# Mutations at the interface of a nanobody and a Marseillevirus DUF5858 protein

Target, a DUF5858 domain-containing protein from an unclassified Marseillevirus: MFRVTQNIHFHLPDSDITIPFVFTKKEEVQEFCKFCDALFEDSEYVFEWEEESSGNVFSLNADVDTLVITVHNKTGLSVEWRLDVSRSVKRSFKGAKNNISKFLE

Starting nanobody: QVQLVESGGGLVQAGGSLRLSCAASGNRRFLITYGWYRQTPGSQRELVATISRFNIGGAGNTNYVDSVKGRFTISGDNAKNTVYLQMSSLKPEDTAVYYCNLEQPNRIRGKDETYWGQGTQVTVSS

Predicted complex (target, then binder):
Amino acid sequence: MFRVTQNIHFHLPDSDITIPFVFTKKEEVQEFCKFCDALFEDSEYVFEWEEESSGNVFSLNADVDTLVITVHNKTGLSVEWRLDVSRSVKRSFKGAKNNISKFLE
Amino acid sequence: QVQLVESGGGLVQAGGSLRLSCAASGNRRFLITYGWYRQTPGSQRELVATISRFNIGGAGNTNYVDSVKGRFTISGDNAKNTVYLQMSSLKPEDTAVYYCNLEQPNRIRGKDETYWGQGTQVTVSS
């Protein structure tokens, strides 16, 4: 059974946060890597996936200077983080991409 | 690019039934809303029904205009990226071009995307 968890840590001026991203399909890992590349290139990209065990839907929504991360649970409640796309944020995703790309083979 | 292709329209007698289909391609989003709208010549498009892909309690979150409640049912097949409108107890006033709509709301202001199909004619004769 394919299952990969990436705990992505964000070191923000006011607080540190950790968001666990769980992928159960190779296609999700491939799309996550495409999202990371778009983020590094300051390109617009939206990547969404459903975490099957919880039914939560995750959304990574990036623009040149803004990243919005949203988690919607199956009851319709959501949590949102709005981040400036900083060097620190890009570094966190770069580390995650390096770790997770190994699972594509 | 998102594309929507409608089918299932046609001519039907009053009291009859039709099932409209809308196949979506190129969509990679989960947090979306499908809609069916209808339009007669000289009028604005009217909302008929919506369904959100993200479910509450396992079923799609649906809404209907009052004039079709109990007669029309919107449903979806997420695996096929297809939404349906089952129309029953059809009346001559249901005669219109029916349009499929897909909305991809965006959390970054000004980035919302809306897509429309080509429309399919439904004609209900008395």
């Amino acid at each position: 059974m394919f299952r990969v968890t990436q705990n992505i840590h964000f070191h923000l001026p006011d607080s540190d946060i950790t968001i666990p991203f769980v992928f159960t399909k190779k296609e999700e890992v491939q799309e996550f890597c495409k999202f990371c590349d778009a983020l590094f290139e300051d390109s617009e990209y939206v990547f969404e996936w459903e975490e099957e065990s919880s039914g939560n839907v995750f959304s990574l929504n990036a623009d040149v200077d803004t990243l919005v991360i949203t988690v919607h649970n199956k009851t319709g409640l959501s949590v949102e983080w709005r981040l400036d796309v900083s060097r620190s944020v890009k570094r966190s995703f770069k580390g995650a991409k390096n770790n997770i790309s190994k699972f594509l083979e | 690019q998102v594309q929507l292709v409608e089918s299932g329209g046609g001519l039907v007698q009053a009291g009859g039934s039709l099932r409209l289909s809308c196949a979506a391609s190129g969509n990679r989003r989960f947090l979306i809303t499908y809609g069916w709208y209808r339009q007669t010549p000289g009028s604005q498009r009217e909302l008929v029904a919506t369904i959100s892909r993200f479910n509450i309690g396992g079923a799609g979150n649906t809404n209907y205009v009052d004039s079709v409640k109990g007669r029309f049912t919107i449903s979806g097949d997420n695996a096929k990226n297809t939404v349906y409108l089952q129309m029953s107890s059809l009346k001559p006033e249901d005669t219109a071009v029916y349009y499929c709509n897909l909305e991809q709301p965006n959390r970054i202001r000004g980035k919302d995307e809306t897509y429309w199909g080509q429309g399919t004619q439904v004609t209900v004769s008395s």

The site lay mainly on the target's β-strands, where acidic residues such as Glu44, Glu48, Asp63 and Glu80 were interspersed with valines and His72. A helix contributed Glu31. Residues are numbered sequentially along each chain, without an antibody scheme. All structures and outcomes were computed rather than measured, by comparing predicted interfaces. Each design was built on the running best, initially the starting nanobody.

## Arg29Phe

Binder Arg29, in CDR1, lay against target Val46 and formed a salt bridge with Glu48. For the Arg29Phe variant, predicted binding strength shrank sharply. The nanobody could no longer be placed reliably, plausibly because a neutral ring cannot replace the charge pair.

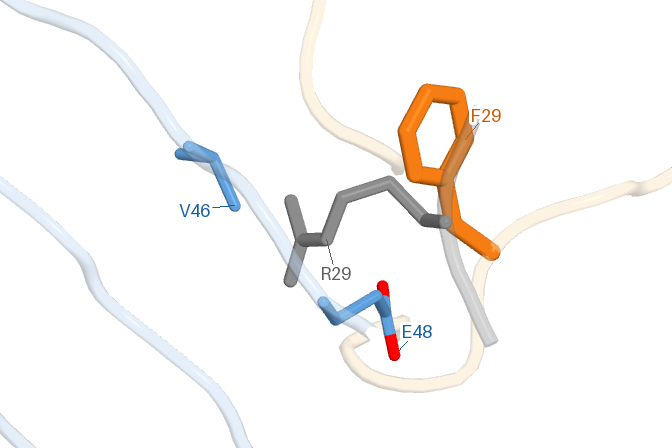
Arg29Phe beside target Val46 and Glu48, with the old side chain gray, the new one orange and target residues blue. Here and below, any dashes link polar atoms that lie close in one sampled model; the text counts only contacts that most of the models share.

## Arg29Lys

This mutation put a different cation opposite target Glu48. Once it was introduced, the modelled interaction weakened greatly, leaving the pose uncertain. Charge alone seemed insufficient, and arginine's reach and flat, hydrogen-bonding guanidinium group may have mattered.

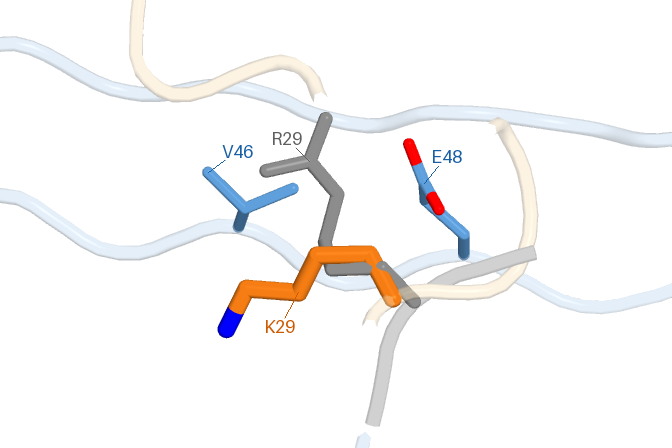
Arg29Lys beside target Val46 and Glu48.

## Arg107Gln + Ile108Ser

In the binder's CDR3, Arg107 touched target Val68, paired with Glu80 and made a backbone hydrogen bond to Arg82, while Ile108 covered target Asn61, Ala62, Asp63 and Thr66. The double mutant's predicted interface was far worse than that of the running best, with no dependable pose. Lost charge, lost hydrophobic packing or both could have been responsible.

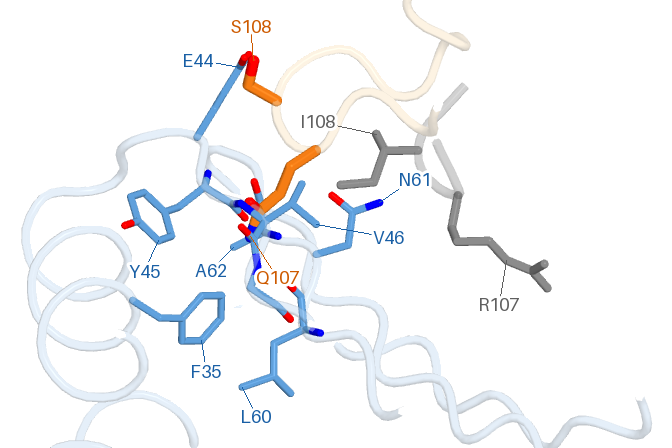
Arg107Gln + Ile108Ser laid onto the earlier pose, with target residues including Glu44, Val46 and Asn61.

## Leu31Tyr

Binder Leu31, in CDR1, sat among target Glu48, Val57 and His72, with a backbone hydrogen bond to Glu48. Leu31Tyr made predicted binding much weaker. No reliable arrangement emerged, perhaps because the ring did not fit this space.

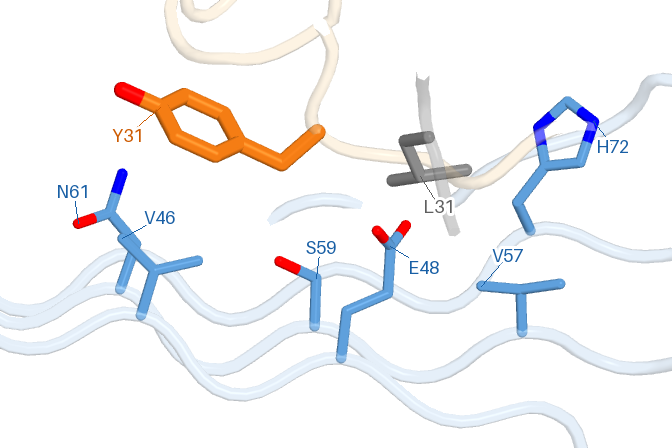
Leu31Tyr near target Glu48, Val57 and His72.

## Arg29Tyr + Lys111Val

These mutations replaced binder Arg29, the partner of target Glu48, and CDR3 Lys111, which had no consistent target contact. Following the pair, the modelled complex was less stable and its geometry uncertain. Removal of the salt bridge was a plausible cause, although this design did not isolate it.

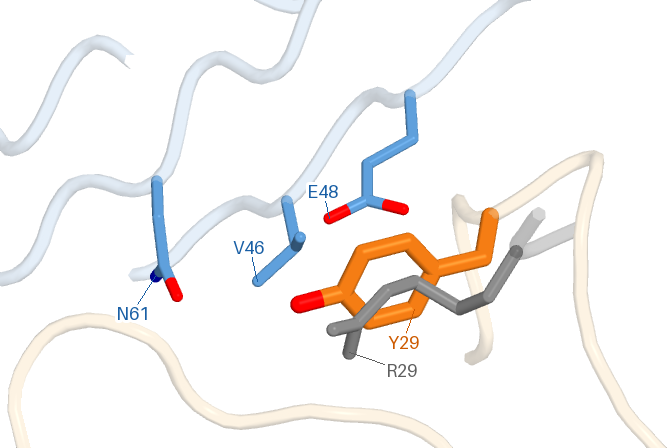
Arg29Tyr near target Val46, Glu48 and Asn61.

## Ile108Glu

Binder Ile108 rested on target Asn61, Ala62, Asp63 and Thr66. For Ile108Glu, computed binding strength fell steeply, and the pose was unresolved. A carboxylate would probably sacrifice hydrophobic packing and be repelled by Asp63.

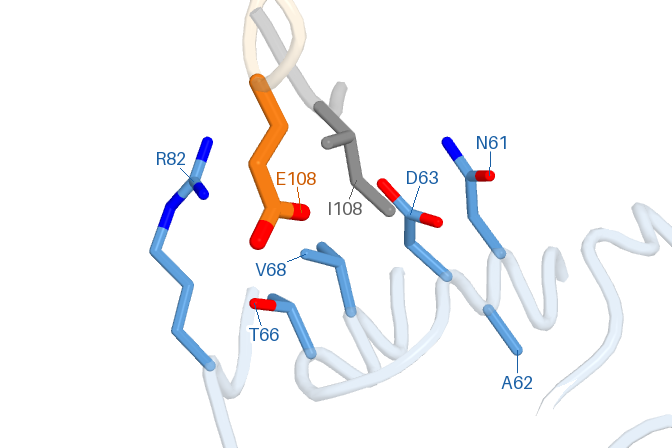
Ile108Glu laid onto the earlier pose, near target Asn61, Asp63 and Thr66.

## Leu31Val

Valine shortened the binder side chain that met target Glu48, Val57 and His72. With it in place, the predicted interaction weakened greatly. The model offered no trustworthy placement, but valine may have failed to reach the surface that leucine covered.

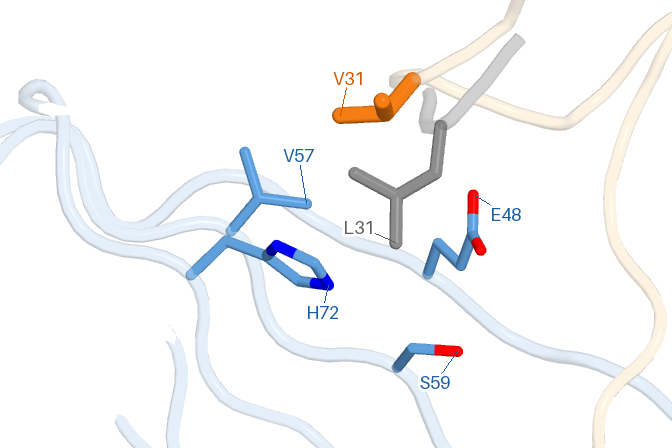
Leu31Val laid onto the earlier pose, near target Glu48, Val57 and His72.

## Arg29Tyr

Here tyrosine alone replaced the binder arginine that contacted target Val46 and Glu48. The computed interface was far poorer than that of the running best and had no settled pose, again suggesting a need for arginine. Lys111Val may have softened the loss in the earlier pair, though no contact explained this.

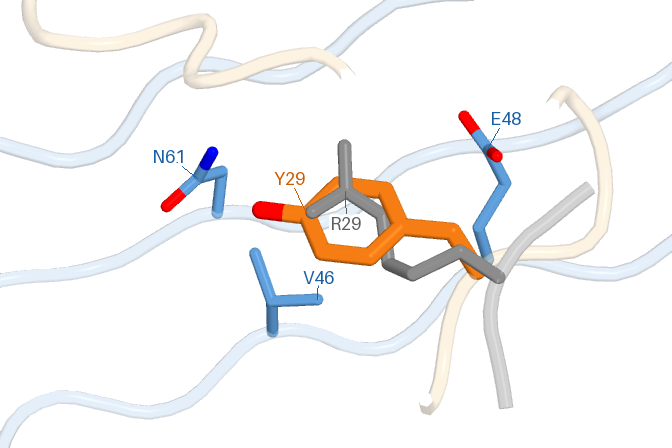
Arg29Tyr with target Val46, Glu48 and Asn61.

## Arg28Thr

Binder Arg28, in CDR1, formed a salt bridge with Glu31 on the target's helix. Arg28Thr made predicted binding weaker. Threonine kept no regular contact with the target, presumably because it was short and uncharged.

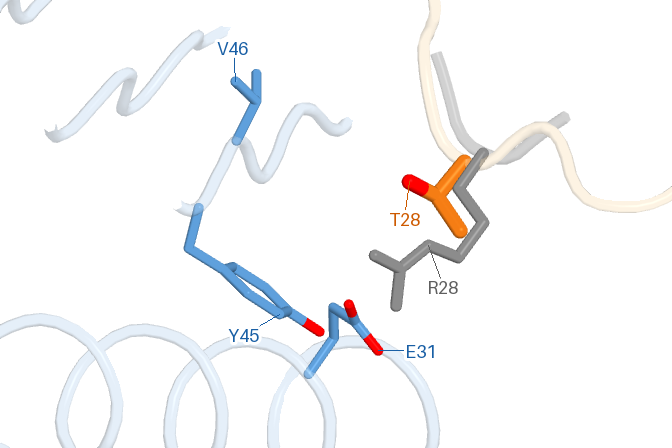
Arg28Thr near target Glu31, Tyr45 and Val46.

## Arg28Ile

A hydrophobic residue next replaced the binder's partner for target Glu31. Following Arg28Ile, the modelled complex was less stable, and its pose was doubtful. Both results at this position were consistent with a useful salt bridge.

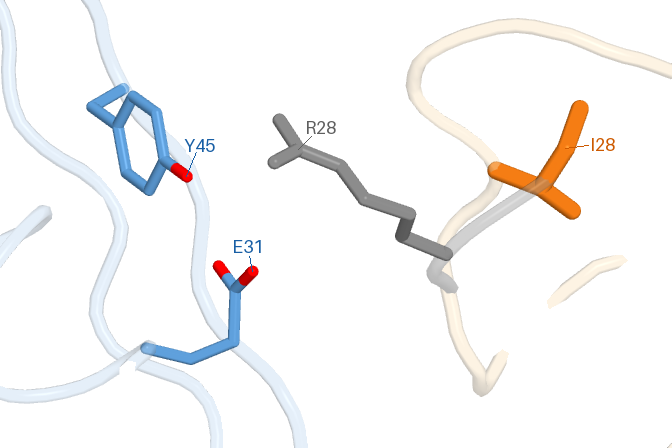
Arg28Ile near target Glu31 and Tyr45.

## Leu31Met

Flexible, unbranched methionine replaced the binder leucine lying against target Glu48, Val57 and His72. For this variant, predicted binding strength dropped sharply. No secure pose was found, suggesting that shape mattered here as well as hydrophobicity.

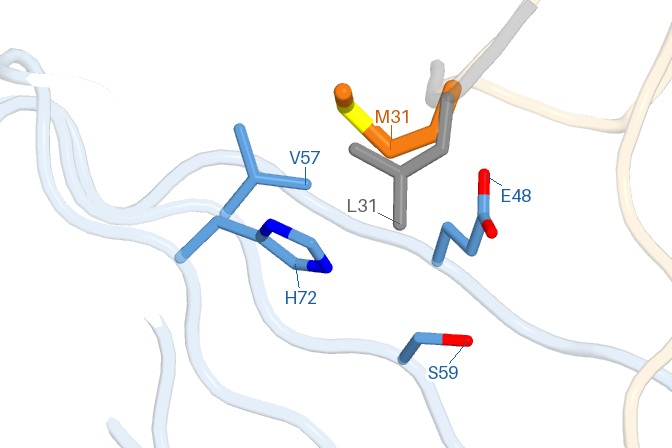
Leu31Met laid onto the earlier pose, near target Glu48, Val57 and His72.

## Phe54Leu

Binder Phe54, in CDR2, leaned on target Val57 and His72. Once Phe54Leu was introduced, the predicted interaction strengthened, and this design became the running best. Leucine retained only the His72 contact in this model. The smaller side chain may have been easier to accommodate, but the contacts alone did not explain the gain.

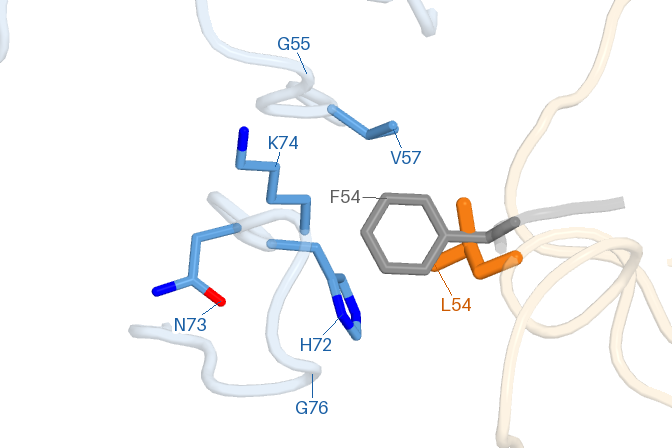
Phe54Leu near target Val57, His72 and Lys74.

## Leu31Ile

On the Leu54 background, this mutation moved the branch point of the binder side chain touching target Glu48, Val57 and His72. The predicted interface was far worse than that of the running best, and placement was unreliable. Branching next to the backbone may have suited this version of the loop poorly.

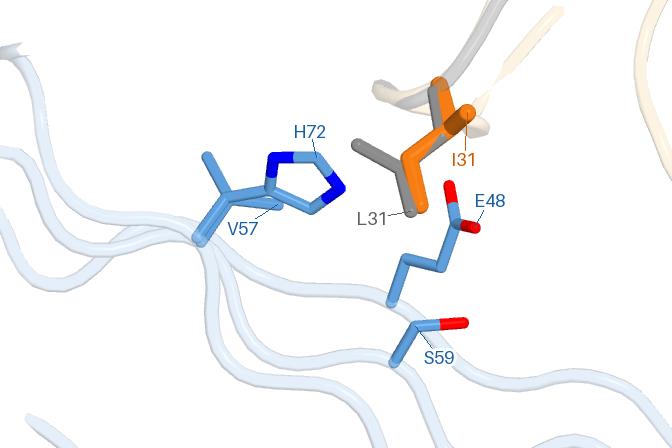
Leu31Ile laid onto the earlier pose, near target Glu48, Val57 and His72.

## Phe30Ile

Binder Phe30, in CDR1, contacted target Glu48, Trp49, Glu50 and Val57 and made a backbone hydrogen bond to Glu48. Phe30Ile made predicted binding stronger and joined Phe54Leu in the running best. Isoleucine kept everything except the Glu50 contact. Its preference for an extended backbone may have helped the loop lie along the target strand.

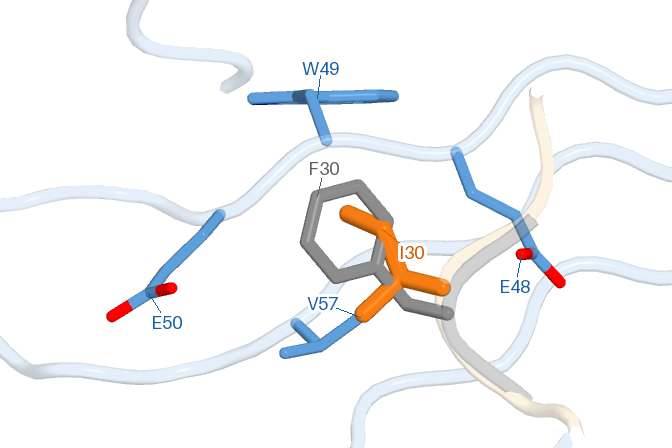
Phe30Ile with target Glu48, Trp49, Glu50 and Val57.

## Leu31Ile + Ile108Val

This design changed binder Leu31, against target Glu48, Val57 and His72, together with binder Ile108, against target Asn61, Ala62, Asp63 and Thr66. Following both mutations, the modelled complex was more stable, and both were carried forward.

Ile31 preserved leucine's contacts, including the backbone hydrogen bond, while Val108 gave up only Ala62. Binder Glu113 moved near the like-charged target Glu44, so the contacts offered no clear reason for the gain. Since Leu31Ile had fared badly before, its effect apparently depended on Ile30, Val108 or both. Neither new mutation could be credited separately.

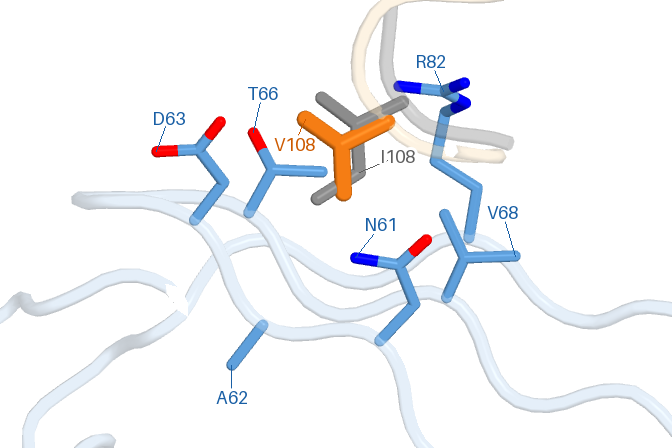
Ile108Val near target Asn61, Ala62, Asp63 and Thr66.

## Asn106Tyr

Binder Asn106, in CDR3, formed a hydrogen bond with target Glu44. For Asn106Tyr, predicted binding strength shrank greatly. Tyrosine also bonded to Glu44, but the nanobody shifted, perhaps to accommodate the ring. Binder Arg28, Leu54 and Arg107 lost their respective links to target Glu31, Val57 and Asn61, and Arg107 approached the positive charge of target Arg82.

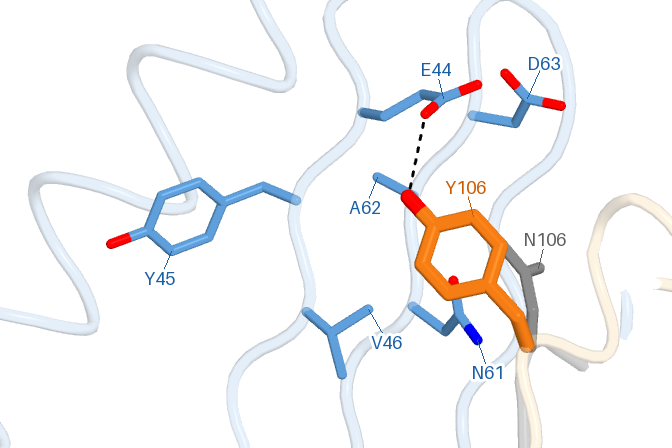
Asn106Tyr near target Glu44, Tyr45 and Asn61.

## Asn106Thr

A small hydroxyl side chain replaced the binder amide bonded to target Glu44. Once Asn106Thr was introduced, the computed interaction weakened sharply. Threonine lost that bond and only grazed target Asn61. In the shifted pose, binder Arg107 exchanged target Glu80 for Asp63, binder Arg107 and Val108 lost their links to Asn61, and binder Arg109 neared target Arg82. Asparagine's particular geometry probably helped position CDR3.

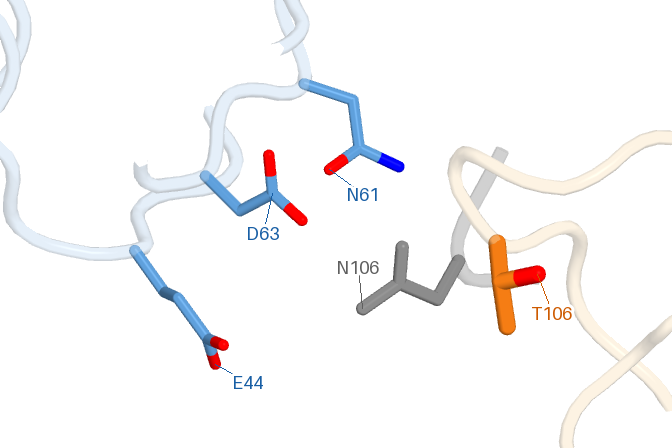
Asn106Thr near target Glu44, Asn61 and Asp63.

## Pro105Phe

Binder Pro105, in CDR3, only brushed target Asn61. The predicted interface for Pro105Phe was worse than that of the running best, and phenylalanine found no lasting contact. Binder Arg28 gained a hydrogen bond to target Tyr45, and binder Arg107 reached target Thr70 and His72. However, binder Leu54, Arg107 and Arg109 lost their respective links to target His72, Asn61 and Asp63. Proline's rigidity may have shaped the loop.

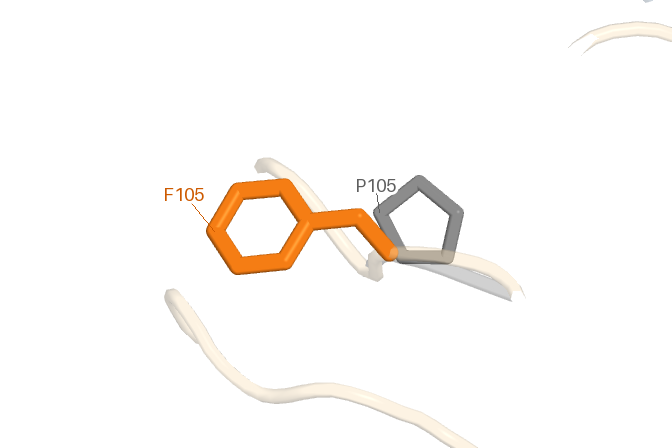
Pro105Phe, with no target residue close enough to be drawn.

## Arg29Leu + Val108Phe

Binder Arg29 contacted target Val46 and Glu48, while binder Val108 touched target Asn61, Asp63 and Thr66. Together, Arg29Leu and Val108Phe made predicted binding much weaker and left no credible pose. Loss of the salt bridge, crowding by the new ring or both could have accounted for this.

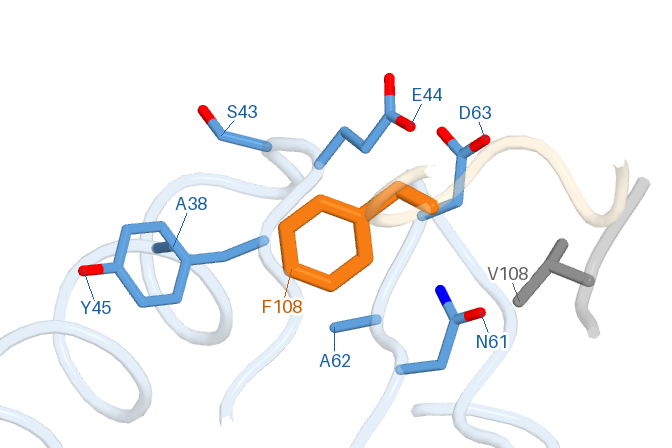
Val108Phe laid onto the earlier pose, near target Glu44, Asn61 and Asp63.

## What the predictions favored

The best design carried Phe30Ile + Leu31Ile + Phe54Leu + Ile108Val. It was predicted to bind far better than the starting nanobody, with moderate confidence in its interface.

Final sequence: QVQLVESGGGLVQAGGSLRLSCAASGNRRIIITYGWYRQTPGSQRELVATISRLNIGGAGNTNYVDSVKGRFTISGDNAKNTVYLQMSSLKPEDTAVYYCNLEQPNRVRGKDETYWGQGTQVTVSS

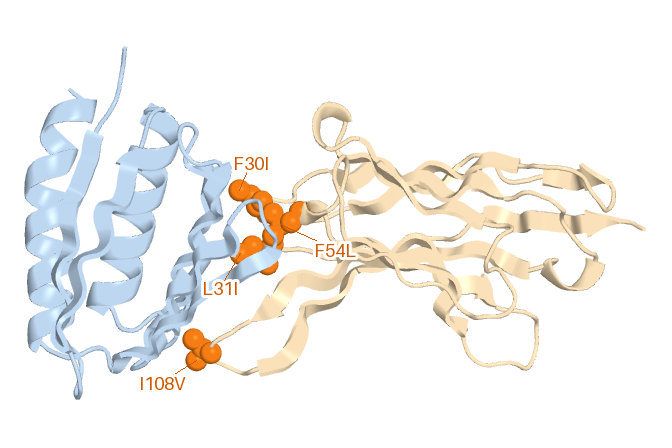
The final complex, with the target pale blue, the binder pale orange and the side chains that differ from the start as orange spheres.

The predictions favored a binder that met this acidic surface with arginines. Binder Arg28 paired with target Glu31, Arg29 with Glu48, Arg107 with Glu80, and Arg109 with Glu44 and Asp63. The evidence was firmest at position 29, where even lysine fared badly. Arg107 was changed only within a pair, and Arg109 was never varied.

Between these charges, aliphatic side chains were preferred. Binder Ile30 and Ile31 made backbone hydrogen bonds to target Glu48 and, with Leu54, covered the patch around target Val57 and His72. Binder Val108 lay over target Asn61, Asp63 and Thr66. Position 31 depended on context, since isoleucine was favored only alongside Ile30 and Val108. Binder Pro105 and Asn106 appeared to hold CDR3 in place.

The predictions argued against replacing the CDR1 arginines, placing aromatic rings at binder positions 29, 31, 105 or 106, and putting a negative charge at position 108, beside target Asp63.